A binder for YehX, the ATP-binding subunit of an osmoprotectant ABC transporter from Pseudomonadota, faces a mixed chemical problem. The site offers the edge of a β-strand, whose backbone needs hydrogen-bond partners, beside a nonpolar surface bordered by acidic side chains. Covering that surface displaces water, which is costly for any polar group left without a new partner.

Target sequence: MLVTHDIDEALRLADHLVLMDGGEVVQQGAPLEMLLRPKNSFVQTFFGRSELGVRLLSLREVGDYLRPDERLAGEGLTITMTLREALSQFVARRCETLPVVDAEGRPCGTLHFADLLRQEMSHEGAS

Starting minibinder, 76 residues: SEIRIKVSLDDLSEPLRILKEKGFTMELFFDSDSPSALIVVKAKKDSDPVIALVALADANFTLVLNEDGEFVIEDR

Computed backbone of the complex, before any changes:
Amino acid sequence: MLVTHDIDEALRLADHLVLMDGGEVVQQGAPLEMLLRPKNSFVQTFFGRSELGVRLLSLREVGDYLRPDERLAGEGLTITMTLREALSQFVARRCETLPVVDAEGRPCGTLHFADLLRQEMSHEGAS
Amino acid sequence: SEIRIKVSLDDLSEPLRILKEKGFTMELFFDSDSPSALIVVKAKKDSDPVIALVALADANFTLVLNEDGEFVIEDR
């Protein structure tokens, strides 16, 4: 069984993965695609089946899931923060909605806790 | 060309982050039988290998070239 903490961030940073078993390629592709559409149970087990949800949250960013037409006052999340990090903030603050700021600190939307469970990103290319 | 960098799974994130910041395209090879991953950096310019290796060295990684032509990052 694979130790997963460094692997989660590595999966976020890499452009392409090749998973092998004894030198033979089992599956390859973009990290998110391999997590969402594993070829077989060997691939699922390699990535830790029980941790799949956490890994998916680590690969997705607040900026891709925010609601750009809403504003909320307060200390915000950043658009580059992972959904895993955002989840920690929802839990720590016991809230269901958090403001989001861009790289310059300007308000650019909100993130809702329920949206972390959504399978598709907010309005692809929305600005 | 490409630069092949071997690193333990426990130490994988930081080299990847450094190389990503330099703008490199990277492939990761995992093998279920290995405690290490292989980072393959696609080098498009003659300077790219030096830039990648210097960036890692500047971050205090020790790189040793093995018999297979891979730069192995020693565990810290």

All structures and outcomes here are computed predictions, and binding has not been measured.

The binder's second strand, residues 26 to 31, pairs with the target's backbone from Asp15 to Met20, while its first helix lies against the target helix carrying Glu9, Ala10 and Leu13. Every change is made in the binder, and each mutant is built on and compared with the incumbent, the best design so far.

The first mutant changes Lys20 to Ser, Phe30 to His and Asp31 to Asn, and predicted binding stays about the same. In the helix, Ser20 gives up the salt bridge to target Asp15. In the strand, Asn31 keeps a hydrogen bond to target Gly22 but not Gly23, and His30 preserves the backbone pairing and contact with target Phe46. A neutral histidine ring may be a passable substitute for phenylalanine. The starting design remains the incumbent.

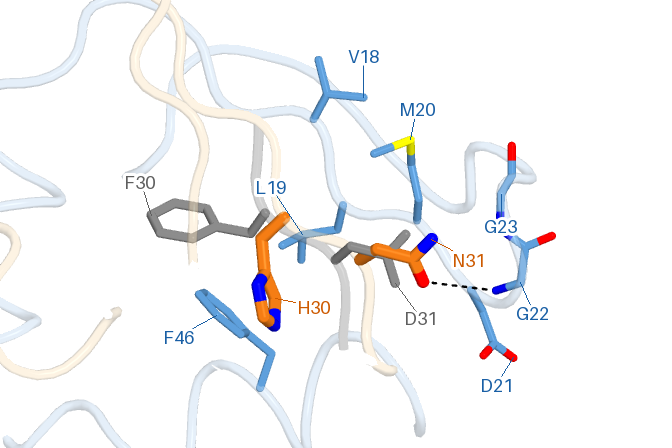
Phe30 to His and Asp31 to Asn near target Leu19, Gly22 and Phe46, with old side chains gray, new ones orange and target residues blue. Each close-up shows one of several predicted models, with close polar atoms joined by dashes; the description keeps to bonds found in a majority of the models.

Changing Leu9 to Ile, Asp11 to Arg, Phe29 to Leu and Ser32 to Gly is expected to make little difference. Leu29 covers target Val18 and Met20 as the ring did. In the following loop, Gly32 loses the hydrogen bond to target Asp21 but retains the one to target Met20, which needs only backbone. None of these changes is kept.

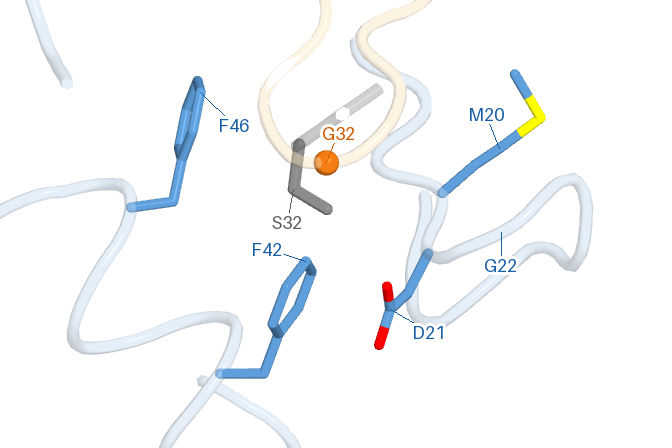
Ser32 to Gly beside target Met20, Asp21 and Phe42.

With Ser13 to His, Arg17 to Tyr, Glu27 to Thr and Leu28 to Gln, the mutant is a poorer predicted binder and is dropped. It cannot be placed reliably on the target, so only the old contacts offer clues. Helix residue Arg17 formed a salt bridge with target Glu9, and strand residue Leu28 sat among target Ala10, Ala14 and Leu17. Removing the charge or bringing an amide into those nonpolar surroundings could each contribute.

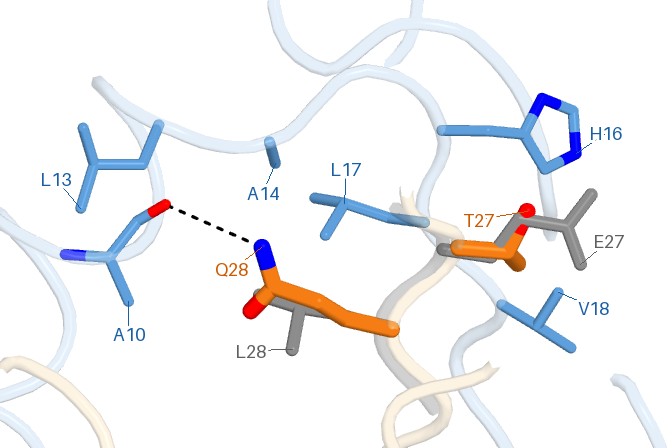
Leu28 to Gln and Glu27 to Thr with target Ala10, Ala14, His16 and Leu17.

Asp33 to Lys, made alone, is expected to enhance affinity. This loop position previously held a carboxylate close to that of target Asp21. Lysine forms a salt bridge with the same residue and rests against target Gly22, so the gain probably comes from turning repulsion into attraction. This mutant becomes the incumbent.

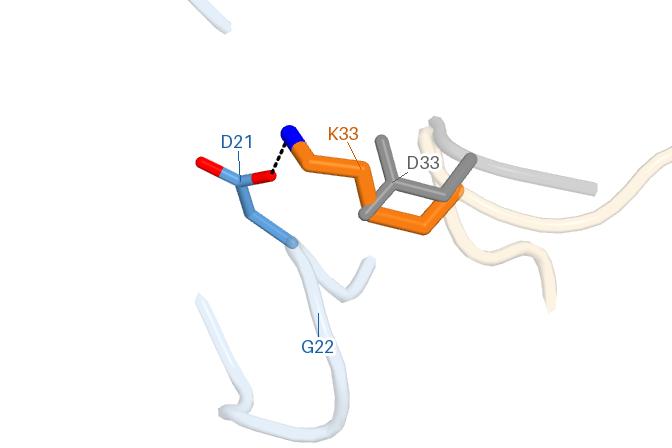
Asp33 to Lys beside target Asp21 and Gly22.

When Leu16 to Phe, Met26 to Ser and Leu28 to Phe are combined, the modelled interface deteriorates sharply. Both phenylalanines lose the leucines' contact with target Ala10, Ser26 no longer pairs with the backbone of target Asp15 and His16, and binder Arg17 loses its salt bridge. The rings may be too bulky where the binder's helix and strand meet the target, although their effect cannot be separated from the serine's. The incumbent stands.

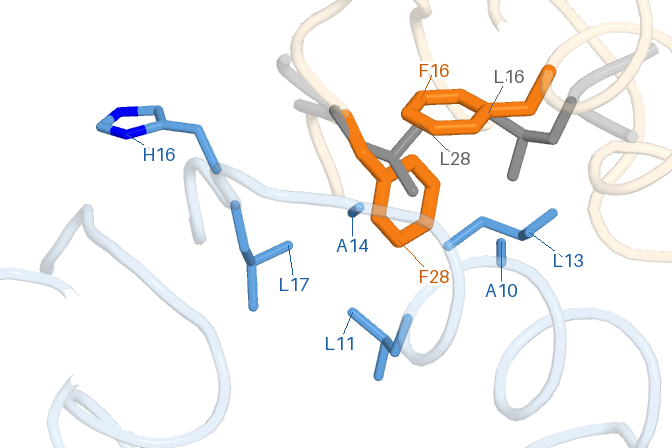
Leu28 to Phe and Leu16 to Phe among target Ala10, Leu11, Leu13 and Leu17.

Leu9 to Lys, Glu27 to His, Ser32 to Thr and Asp68 to Asn are together expected to help, and all are carried forward. His27 still lies against target His16, and Thr32 stays on target Phe42 while losing the hydrogen bond to target Asp21. Lys9 only grazes the target, and Asn68 has no lasting contact. Binder Leu12 and Ser13 gain backbone hydrogen bonds to target Asp6. A less negative binder may suit this acidic site, but the contacts single out no one change.

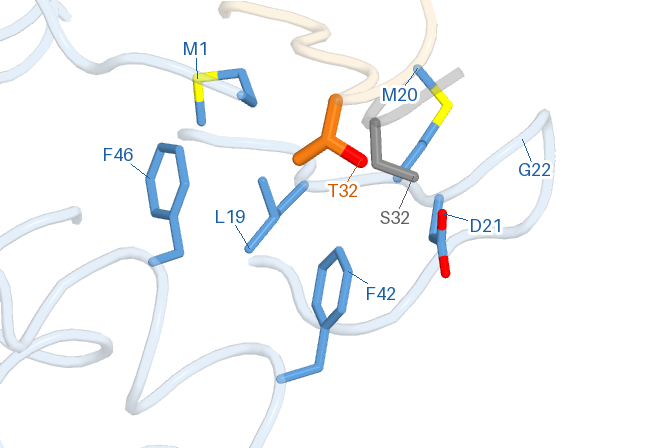
Ser32 to Thr near target Met20, Asp21 and Phe42.

The mutant carrying Leu16 to Met, Phe29 to Tyr and Phe30 to Ile is a better predicted binder and takes over as incumbent. Flexible Met16 reaches target Ala14 as well as Ala10 and Leu13, while Tyr29 stays over target Val18 and Met20. Ile30 exchanges target Ile7 for Leu17 and Leu19, still touching Phe46. A closer nonpolar fit is the likely explanation, with the credit belonging to the set.

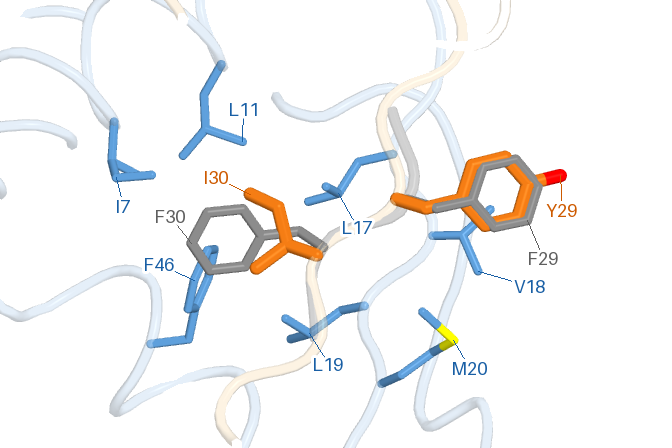
Phe30 to Ile and Phe29 to Tyr against target Leu17, Val18, Leu19, Met20 and Phe46.

On its own, Leu28 to Trp is expected to hurt. The indole keeps the leucine's partners and adds target Ile7 and Leu11. However, binder Ile30 loses contact with target Leu17, and binder Asp31 comes close to the like charge of target Asp21. The large ring seems to win its extra contacts by disturbing its neighbours, and leucine is retained.

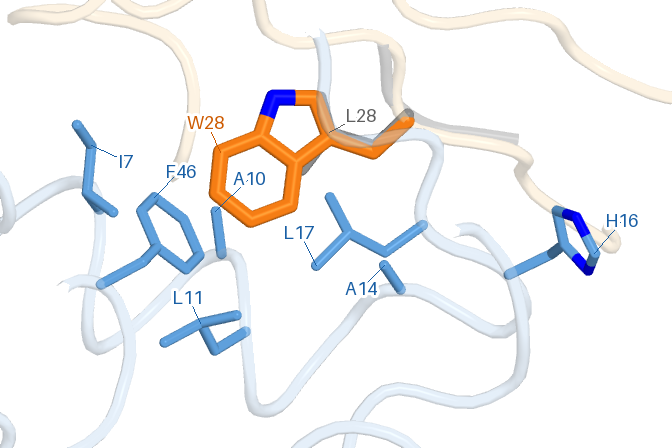
Leu28 to Trp among target Ile7, Ala10, Leu11, Ala14 and Leu17.

Asp10 to Thr leaves predicted affinity essentially level and is not adopted. Either side chain merely brushes target Asp6 from its loop. A backbone hydrogen bond between binder Met26 and target His16 disappears without evident cost.

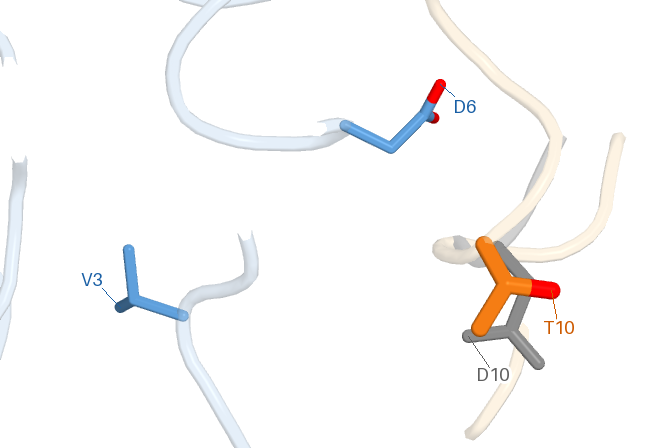
Asp10 to Thr near target Val3 and Asp6.

Changing Asp11 to Glu is expected neither to help nor to hurt. The loop residue keeps its charge, and although its backbone now hydrogen-bonds to target Asp6, this is not enough to displace the incumbent.

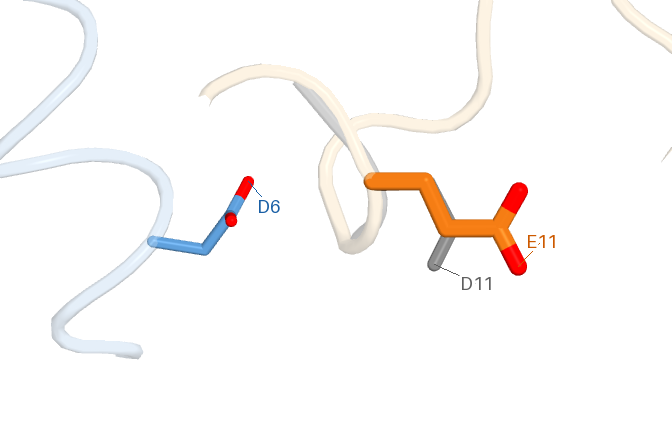
Asp11 to Glu beside target Asp6.

Lys9 to Met gives a comparable predicted binder, so lysine stays. Methionine maintains the contact with target Ile7 and adds target Met1. The positive charge at this loop position therefore appears dispensable.

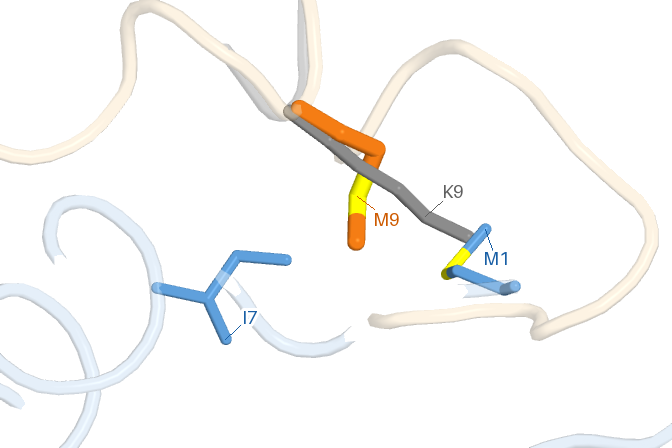
Lys9 to Met with target Met1 and Ile7.

Together, Lys20 to Leu, His27 to Leu and Lys33 to Ala are expected to reduce affinity greatly, and are discarded. The salt bridges to target Asp15 and Asp21 vanish, and the binder settles in a different arrangement, with Leu20 against target Met20 and Gly23, and Leu27 against target Leu19, Phe46 and Phe47. Charge pairs at opposite ends of the target strand may help specify an orientation, whereas leucines can fit against many nonpolar patches.

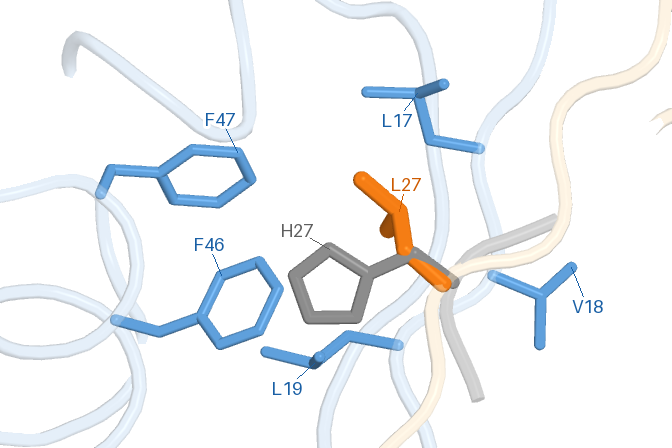
His27 to Leu near target Leu19, Phe46 and Phe47, with the old binder laid onto the new pose.

After Met16 to Arg, Phe24 to Tyr and Ile30 to Asn, the design is a far poorer predicted binder, and the incumbent holds. No dependable placement emerges. Loop residue Phe24 had only skimmed target Asp15, but Met16 and Ile30 covered nonpolar parts of the target's helix and strand. The cost of stripping water from a guanidinium and an amide there is a plausible cause.

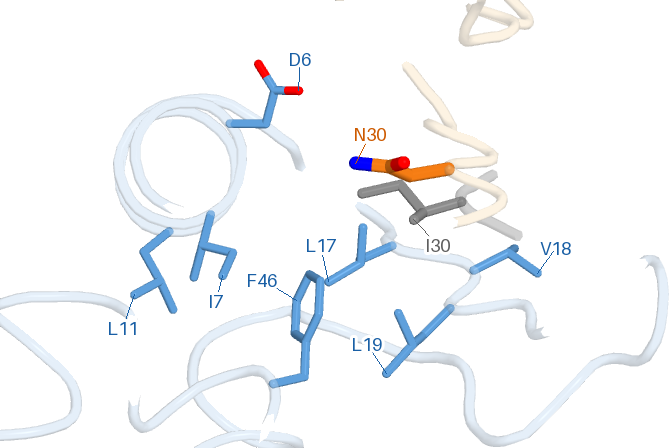
Ile30 to Asn with target Leu17, Leu19 and Phe46.

Ser13 to Ala has no appreciable effect on predicted binding. Alanine stays against target Glu9 but loses the hydrogen bonds to target Asp6, which may be worth little more than bonds to water. Serine remains in the helix.

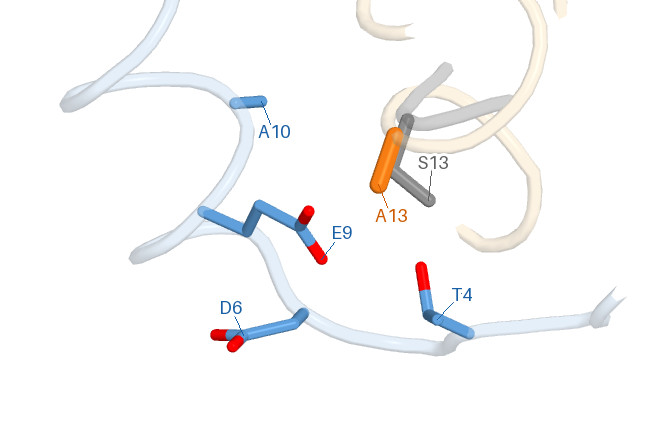
Ser13 to Ala beside target Asp6 and Glu9.

Combining Asp10 to Lys, Ser13 to Ala and Ser36 to Asp leaves the modelled interface about as good as before. Lys10 scarcely reaches target Asp6, Ala13 rests on target Asp6 and Glu9, and Asp36, in the third strand, makes no persistent contact. The altered charges are probably too peripheral to matter, and the mutant is set aside.

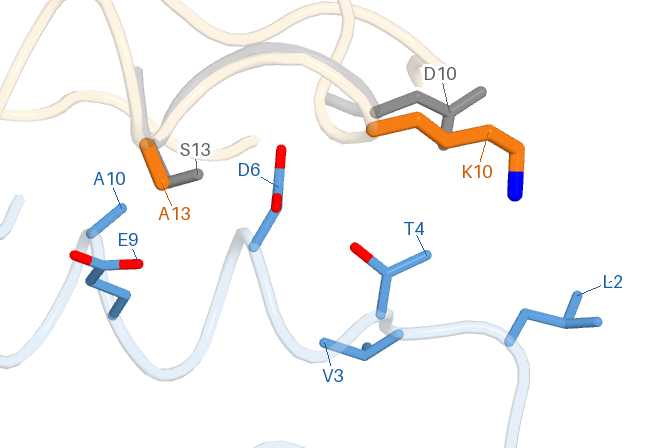
Ser13 to Ala and Asp10 to Lys near target Asp6, Glu9 and Ala10.

With Ile30 to Glu, the modelled interface deteriorates severely, and isoleucine is kept. Backbone pairing with target Val18 and Met20 survives, but a carboxylate now lies against target Leu19 and Phe46, and contact with target Leu17 is gone. Binder Leu28 also parts from target Ala10 and Ala14, and binder Lys9 from target Ile7. Since histidine was tolerated here earlier, burying an unpaired charge is a likelier cause than polarity alone.

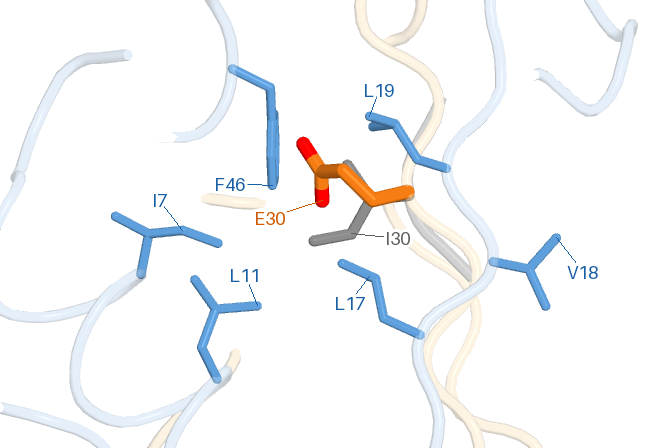
Ile30 to Glu among target Leu17, Leu19 and Phe46.

The best design overall is the incumbent established by the seventh mutant, a far better predicted binder than the start. It carries Leu9 to Lys, Leu16 to Met, Glu27 to His, Phe29 to Tyr, Phe30 to Ile, Ser32 to Thr, Asp33 to Lys and Asp68 to Asn.

Final sequence: SEIRIKVSKDDLSEPMRILKEKGFTMHLYIDTKSPSALIVVKAKKDSDPVIALVALADANFTLVLNENGEFVIEDR

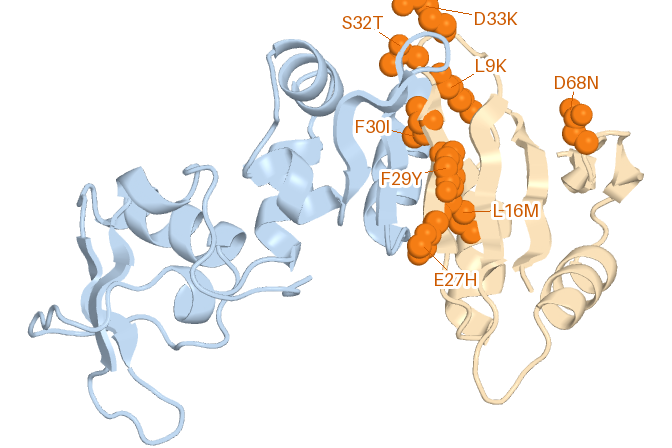
The whole final complex, with the target pale blue, the binder pale orange and side chains that differ from the start as orange spheres.

The predictions favor a binder whose residues 26 to 32 pair along the target's strand edge, supported by nonpolar side chains of moderate size. On the binder, these are Met16 against the target helix, Leu28 between that helix and strand, and Ile30 against target Leu17, Leu19 and Phe46. Binder position 29 accepts an aromatic ring or leucine over target Val18 and Met20.

Around this core they favor positive charges facing the target's acids, most clearly binder Lys33 opposite target Asp21. Binder Arg17 and Lys20 pair with target Glu9 and Asp15, though neither is tested alone and one mutant loses Lys20 without net cost. Binder positions 9 to 11 are permissive, and 13 accepts serine or alanine. The predictions argue against extra bulk at 28, an acid at 30 or 33, strongly polar replacements across the core, and trading several polar rim residues for nonpolar ones at once.